The target was the iron transporter FeoA from Bacillota.

Target sequence: MENTDAVVQNNSHVSDCHRPTQASSCSQQLPLSMVHAGERVRVKCVCGKDETRRFLSNLGFVENAEIAVITEMNGNVIVNIKGTRLAVSKVMARRVMTF

Starting antibody Fv, numbered sequentially along each chain: VH: QVQLVQSGAEVKKPGASVKVSCKASGYDFTKVGNNWMRQAPGQGLEWMGWIHLKEDKTTYADKFQGRVTFTLDTSISTAYMELSRLRSDDTAVYYCARGRILMPHSPLSKWGQGTLVTVSS VL: DVVMTQSPLSLPVTLGQPASISCRSSQSVPRENNFILLHWYLQKPGQSPQLLIYLASRRKWGVPDRFSGSGSGTDFTLKISRVEAEDVGVYYCMQSGENQHTFGQGTKLEIK

Computed backbone of the complex, before any changes:
Amino acid sequence: MENTDAVVQNNSHVSDCHRPTQASSCSQQLPLSMVHAGERVRVKCVCGKDETRRFLSNLGFVENAEIAVITEMNGNVIVNIKGTRLAVSKVMARRVMTF
Amino acid sequence: QVQLVQSGAEVKKPGASVKVSCKASGYDFTKVGNNWMRQAPGQGLEWMGWIHLKEDKTTYADKFQGRVTFTLDTSISTAYMELSRLRSDDTAVYYCARGRILMPHSPLSKWGQGTLVTVSS
Amino acid sequence: DVVMTQSPLSLPVTLGQPASISCRSSQSVPRENNFILLHWYLQKPGQSPQLLIYLASRRKWGVPDRFSGSGSGTDFTLKISRVEAEDVGVYYCMQSGENQHTFGQGTKLEIK
């Protein structure tokens, strides 16, 4: 009965990021969209070679940045990062890989 | 801020039942599995099962099948574990715990403080 | 059911020395979404268990980097590169697949 989960039956969004990365150590990385409220993680990498990657980097999502997940709803998250509370859509949160 | 607070210690006679509560705060407990474990004095951890409202799934460990029931009261964010037909070897500390990530069978990142249940004549 | 066997069950260690704990399963530990469902918990004296390592090798936030987990299939290892006094307690591995979750017997780490 996971069809109502934030990562729903269409799991392609979870795997968009580093699936074909052969030279990266991002294998088996946990997307931010899968992290429960009240947990803390670090950024491993941000998926995308485009405006999305640069946008998230400018917001503080850089390697080893600490993230506290405050609220989660269907994969959309409110986080604290570098002392700032940010709302991150499910689409963007899927691109932030954490450890 | 995320907390699991369990009900207090209980003393029961053999044959009775016990119901342990686990009140969640700081998160939406309906979106993660609510797990129950126990630990007899001086012994290791034993998984009793889990209940997950969003998955509409309840699983009991085989050892406890038929004696244990898990329920949820979403209005007060509280999970319950009831164990019936108690025996002296059910004396243990009972724990609730919740998962870390939004997937089935998640690692257990938050644990309640434990509830001692003593079963004695 | 999957049986998780830890060794050693008692592990006295001199401060600053490395420690290694083995966890072996009776059958391959399952995966979900390509994540290995094998976790390590530490129960310090008088406390509730706390998550230490999850998905075989990931340290939970706040766990020092002297802790590392490794393994796949049926053989898993938790290593502490330099044991400190705060590491005292009982370590449990746990698999969370296949509708039944099982803990190892525990490994009690003590300072000699």

All structures and binding effects described here were computed, and none was measured.

The first mutant, with threonine in place of light-chain Arg58, was predicted to be tolerated, ranking about level with the starting design. In CDR-L2, the arginine had hydrogen-bonded to target Gln29 and the backbone of Gln28, whereas threonine rested against target Phe99. The new packing may have offset the lost bonds. The starting design remained the parent sequence, the best so far and the basis for the next mutant.

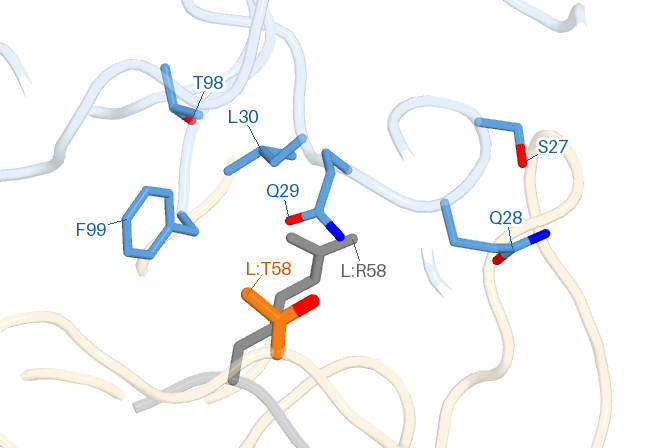
Threonine (orange) in place of light-chain Arg58 (gray), with target residues in blue, including Gln28, Gln29 and Phe99. These views use one predicted model apiece and draw its polar contacts as dashes; some don't hold up in repeat predictions, and the text doesn't count them.

Tyrosine in place of heavy-chain Ser109 was predicted to be damaging. This CDR-H3 serine had formed a hydrogen bond with target Glu39. The mutant could not be placed reliably on the target, so crowding by the aromatic ring was only a possible explanation.

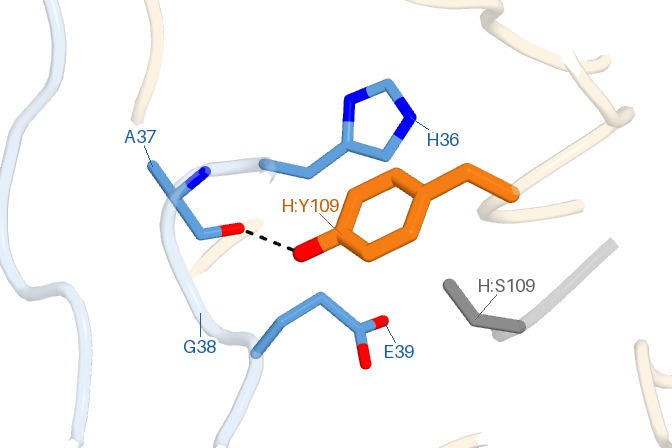
Tyrosine in place of heavy-chain Ser109, with target His36 to Glu39.

Combining asparagine in place of heavy-chain Lys110 with valine in place of light-chain Phe35 had a damaging predicted effect. The CDR-H3 lysine had only grazed target Gly38 and Glu39, while the CDR-L1 phenylalanine had lain against target Leu30. A smaller side chain might cover that leucine less well, but the modelled complex was uncertain and neither substitution was tested alone.

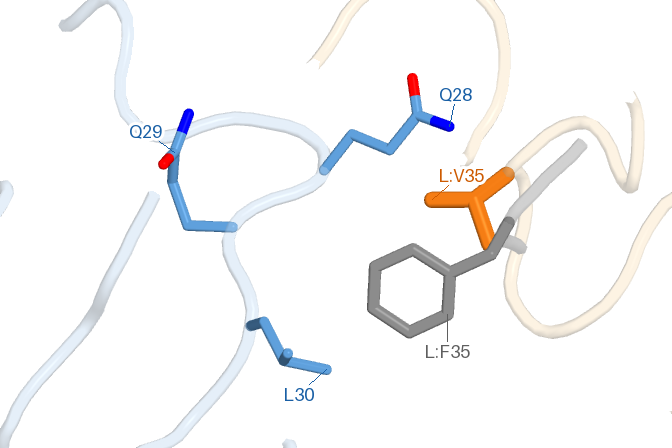
Valine in place of light-chain Phe35, superimposed on the parent pose, with target Gln28, Gln29 and Leu30.

With valine in place of heavy-chain Ser109, the prediction was again damaging. Valine has no hydroxyl with which to keep the hydrogen bond to target Glu39, although no dependable binding geometry emerged to support this explanation. The parent sequence was still unchanged.

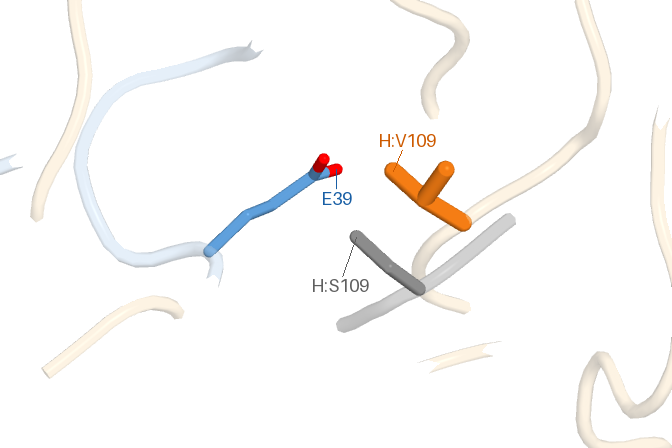
Valine in place of heavy-chain Ser109, with target Glu39.

Lysine in place of heavy-chain Leu102 was predicted to be strongly advantageous, and this mutant became the parent sequence. The CDR-H3 leucine had packed against target Met34, His36 and Glu72 and shared a main-chain hydrogen bond with Met34. Lysine preserved that bond and the packing against Met34 and His36, adding a salt bridge to Glu72 and a hydrogen bond to the backbone of target Ser33. Its hydrocarbon stem apparently did the work of leucine, while its charged tip satisfied polar groups that leucine could not.

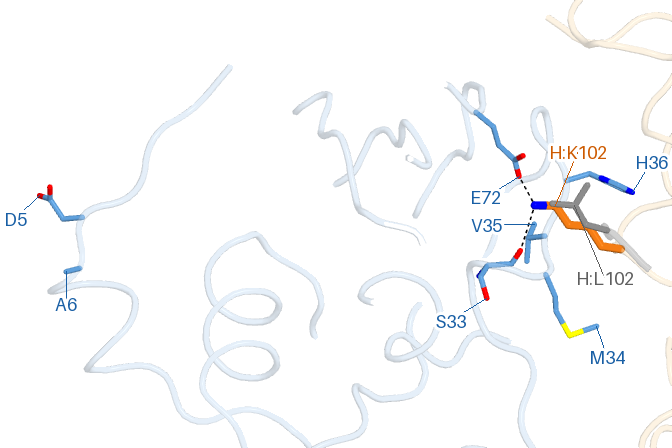
Lysine in place of heavy-chain Leu102, with target Ser33, Met34, His36 and Glu72.

For lysine in place of light-chain Trp61, the predicted effect was severely damaging. The CDR-L2 tryptophan had lain across target Arg40, Val41 and Glu66. Lysine formed a salt bridge with Glu66, but lost the Val41 contact and brought its positive charge close to Arg40. Repulsion and reduced packing plausibly outweighed the new ion pair.

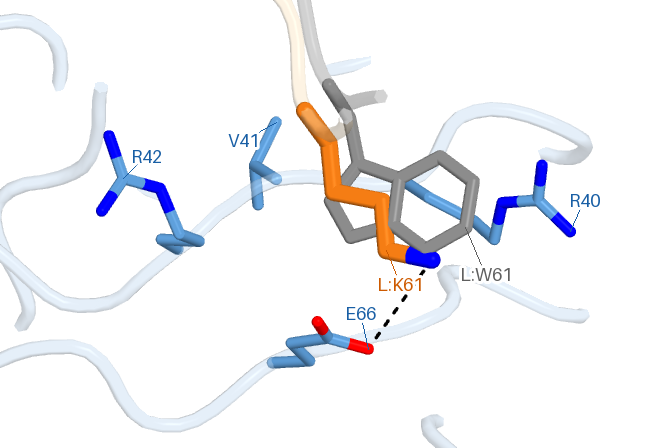
Lysine in place of light-chain Trp61, with target Arg40, Val41, Arg42 and Glu66.

Arginine in place of light-chain Trp61 was likewise predicted to be highly damaging. It too paired with target Glu66, but retained none of the tryptophan's packing. A salt bridge seemed a poor exchange on a surface that carried arginines of its own.

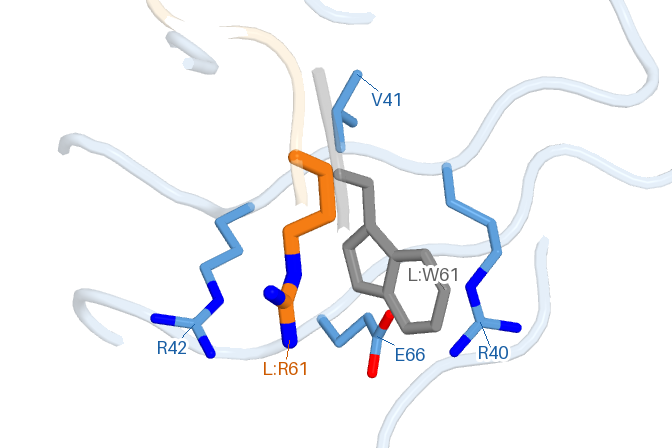
Arginine in place of light-chain Trp61, with target Arg40 to Arg42 and Glu66.

The mutant with histidine in place of heavy-chain Tyr27 was computed to be severely damaging. In the parent sequence, this CDR-H1 tyrosine had merely brushed target Ala37, and histidine made no persistent contact, so the local change explained little. However, the salt bridge between heavy-chain Arg98 and target Glu39 also disappeared, suggesting that the tyrosine helped to position Arg98.

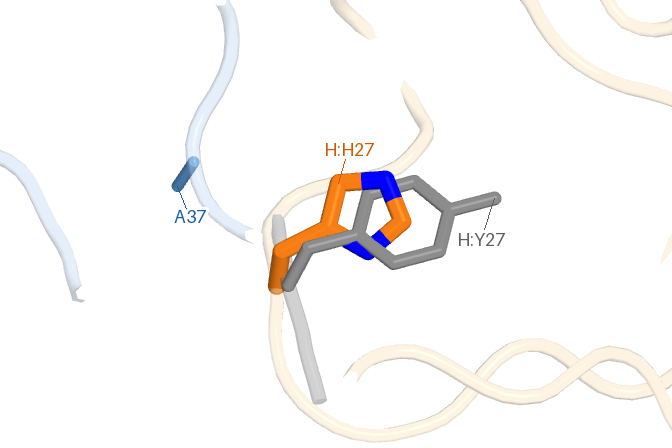
Histidine in place of heavy-chain Tyr27, with target Ala37.

Leucine in place of light-chain Tyr54, together with asparagine in place of light-chain Trp61, was predicted to be damaging. The framework tyrosine had packed against target Leu30, which leucine scarcely reached. Asparagine stayed against target Arg40 and Val41 and hydrogen-bonded to Arg42, but lost Glu66, while light-chain Arg58 gained a hydrogen bond to target Gln29. Diminished packing at either substituted position could have been responsible.

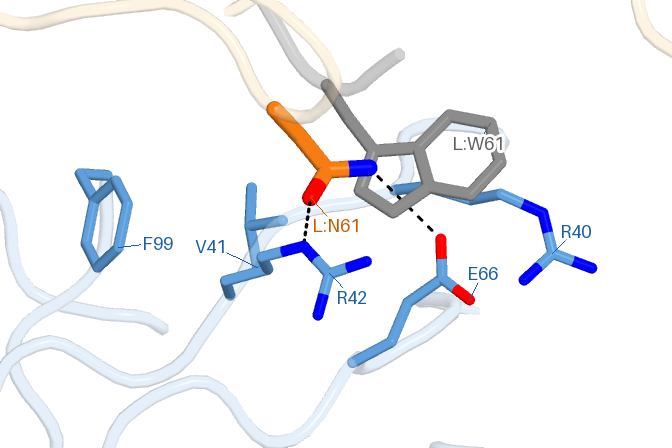
Asparagine in place of light-chain Trp61, with target Arg40 to Arg42, Glu66 and Phe99.

Glutamine in place of light-chain Trp61 was tolerated in the prediction, with no clear gain or loss, and the parent sequence kept its tryptophan. Glutamine lay against target Arg40, Arg42 and Glu66 and hydrogen-bonded to the glutamate, although light-chain Arg59 now approached the similarly charged Arg42. Set beside the lysine and arginine mutants, this suggested that avoiding positive charge here mattered more than retaining an aromatic ring.

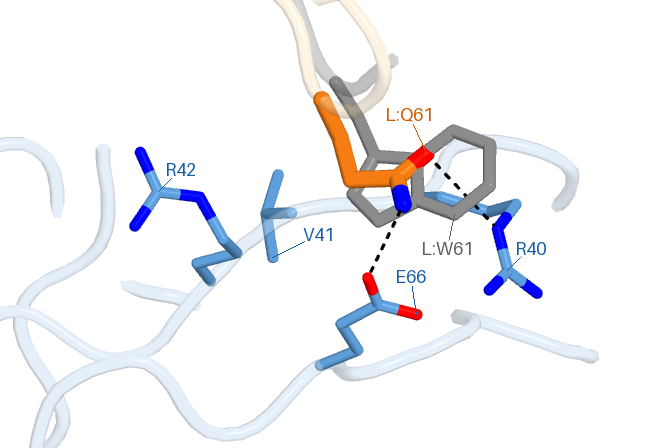
Glutamine in place of light-chain Trp61, with target Arg40, Val41, Arg42 and Glu66.

Tyrosine in place of light-chain Lys60 was predicted to be advantageous and was carried into the parent sequence. The CDR-L2 lysine had made no lasting contact with the target, and tyrosine only skimmed target Glu39. So marginal a contact did not account for the gain.

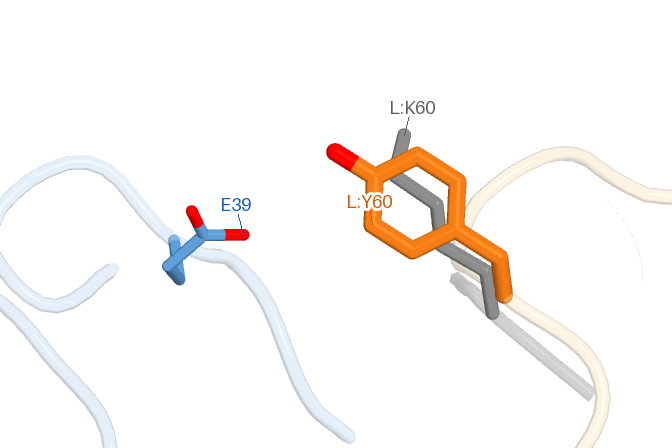
Tyrosine in place of light-chain Lys60, with target Glu39.

For asparagine in place of heavy-chain Ser109, a damaging effect was predicted. Both residues hydrogen-bonded to target Glu39, so that bond alone was not sufficient. Since tyrosine, valine and asparagine are all larger than serine, limited space was a reasonable inference.

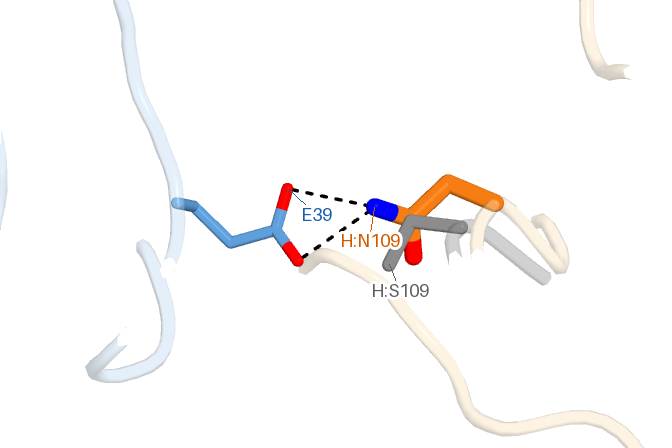
Asparagine in place of heavy-chain Ser109, with target Glu39.

Proline in place of heavy-chain Gly99 and methionine in place of heavy-chain Arg100 were jointly predicted to be advantageous, and both CDR-H3 substitutions entered the parent sequence. Glycine had made only glancing contact with target His36 and Glu39, whereas proline sat against His36. Methionine kept the main-chain hydrogen bond to His36 and the packing against Glu39, but gave up the arginine's salt bridge to Glu39 and its hydrogen bond to the backbone of target Arg40. Meanwhile, light-chain Tyr60 acquired a hydrogen bond to Glu39. That bond, the added packing and perhaps a stiffer loop may have outweighed the losses, though neither substitution could be credited separately.

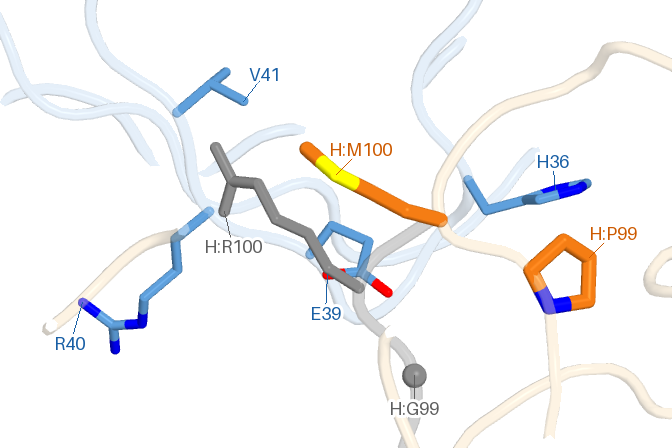
Proline and methionine in place of heavy-chain Gly99 and Arg100, with target His36, Glu39, Arg40 and Val41.

Threonine in place of heavy-chain Lys31 was predicted to be tolerated, making little difference, and was not retained. The CDR-H1 lysine had lightly touched target His36 and Glu72, and threonine kept only the faint His36 contact, consistent with a peripheral position.

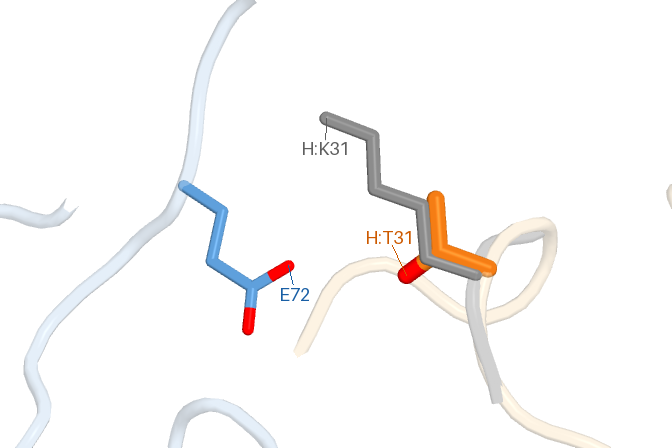
Threonine in place of heavy-chain Lys31, with target Glu72.

A mutant pairing aspartate in place of heavy-chain Arg98 with histidine in place of light-chain Tyr60 was predicted to be damaging. The CDR-H3 arginine had formed a salt bridge with target Glu39 and a hydrogen bond to the backbone of Ala37, whereas aspartate held no stable contact. Histidine maintained the tyrosine's hydrogen bond to Glu39, and heavy-chain Lys110 gained a salt bridge to that glutamate. The charge reversal therefore seemed the likelier cause, although it was not isolated.

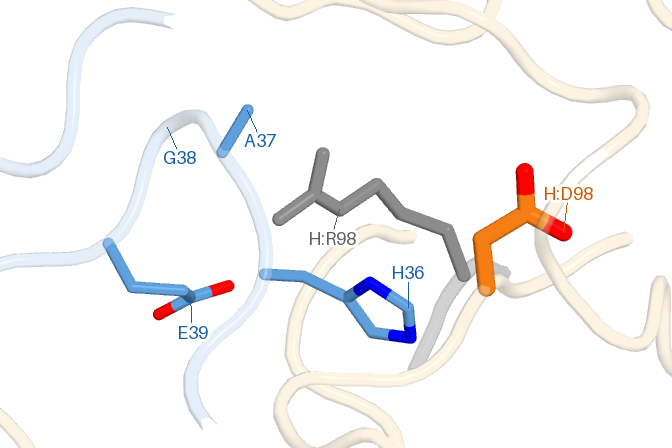
Aspartate in place of heavy-chain Arg98, with target His36 to Glu39.

The best design overall carried proline, methionine and lysine in place of heavy-chain Gly99, Arg100 and Leu102, respectively, and tyrosine in place of light-chain Lys60. Its interface was modelled with confidence, and its predicted binding was far better than that of the starting design.

Final sequence: VH: QVQLVQSGAEVKKPGASVKVSCKASGYDFTKVGNNWMRQAPGQGLEWMGWIHLKEDKTTYADKFQGRVTFTLDTSISTAYMELSRLRSDDTAVYYCARPMIKMPHSPLSKWGQGTLVTVSS VL: DVVMTQSPLSLPVTLGQPASISCRSSQSVPRENNFILLHWYLQKPGQSPQLLIYLASRRYWGVPDRFSGSGSGTDFTLKISRVEAEDVGVYYCMQSGENQHTFGQGTKLEIK

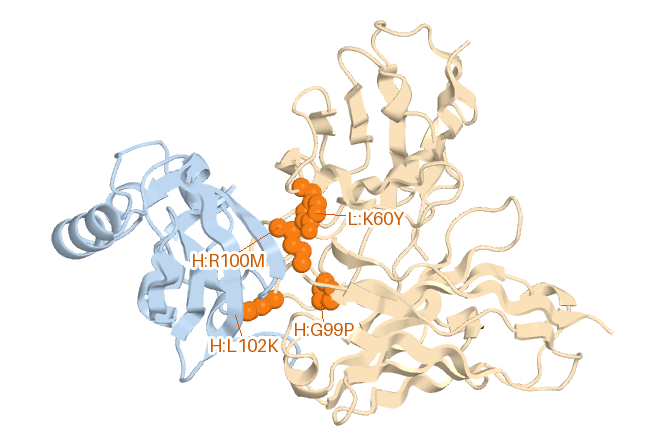
The final complex, with the target pale blue, the antibody pale orange and side chains that differ from the start as orange spheres.

Taken together, the predictions favored a binder whose CDR-H3 followed the target from Ser33 to Glu39, with main-chain hydrogen bonds to Met34 and His36. The clearest gain came from lysine at heavy-chain position 102, able to pack while reaching target Glu72. Proline and methionine were favored as a pair at heavy-chain positions 99 and 100. Target Glu39 was best served by a positive charge at heavy-chain position 98, a small hydroxyl side chain at heavy-chain position 109 and tyrosine at light-chain position 60. The favored designs also kept heavy-chain Tyr27, possibly as indirect support, and light-chain Phe35 and Tyr54 near target Leu30, although the evidence for those two came only from double mutants. Light-chain position 61 suited a neutral side chain able to lie across target Arg40 and Glu66, either tryptophan or glutamine. The predictions disfavored positive charge there even when it formed a salt bridge, as well as larger replacements for heavy-chain Ser109 and, less certainly, an acidic residue at heavy-chain position 98.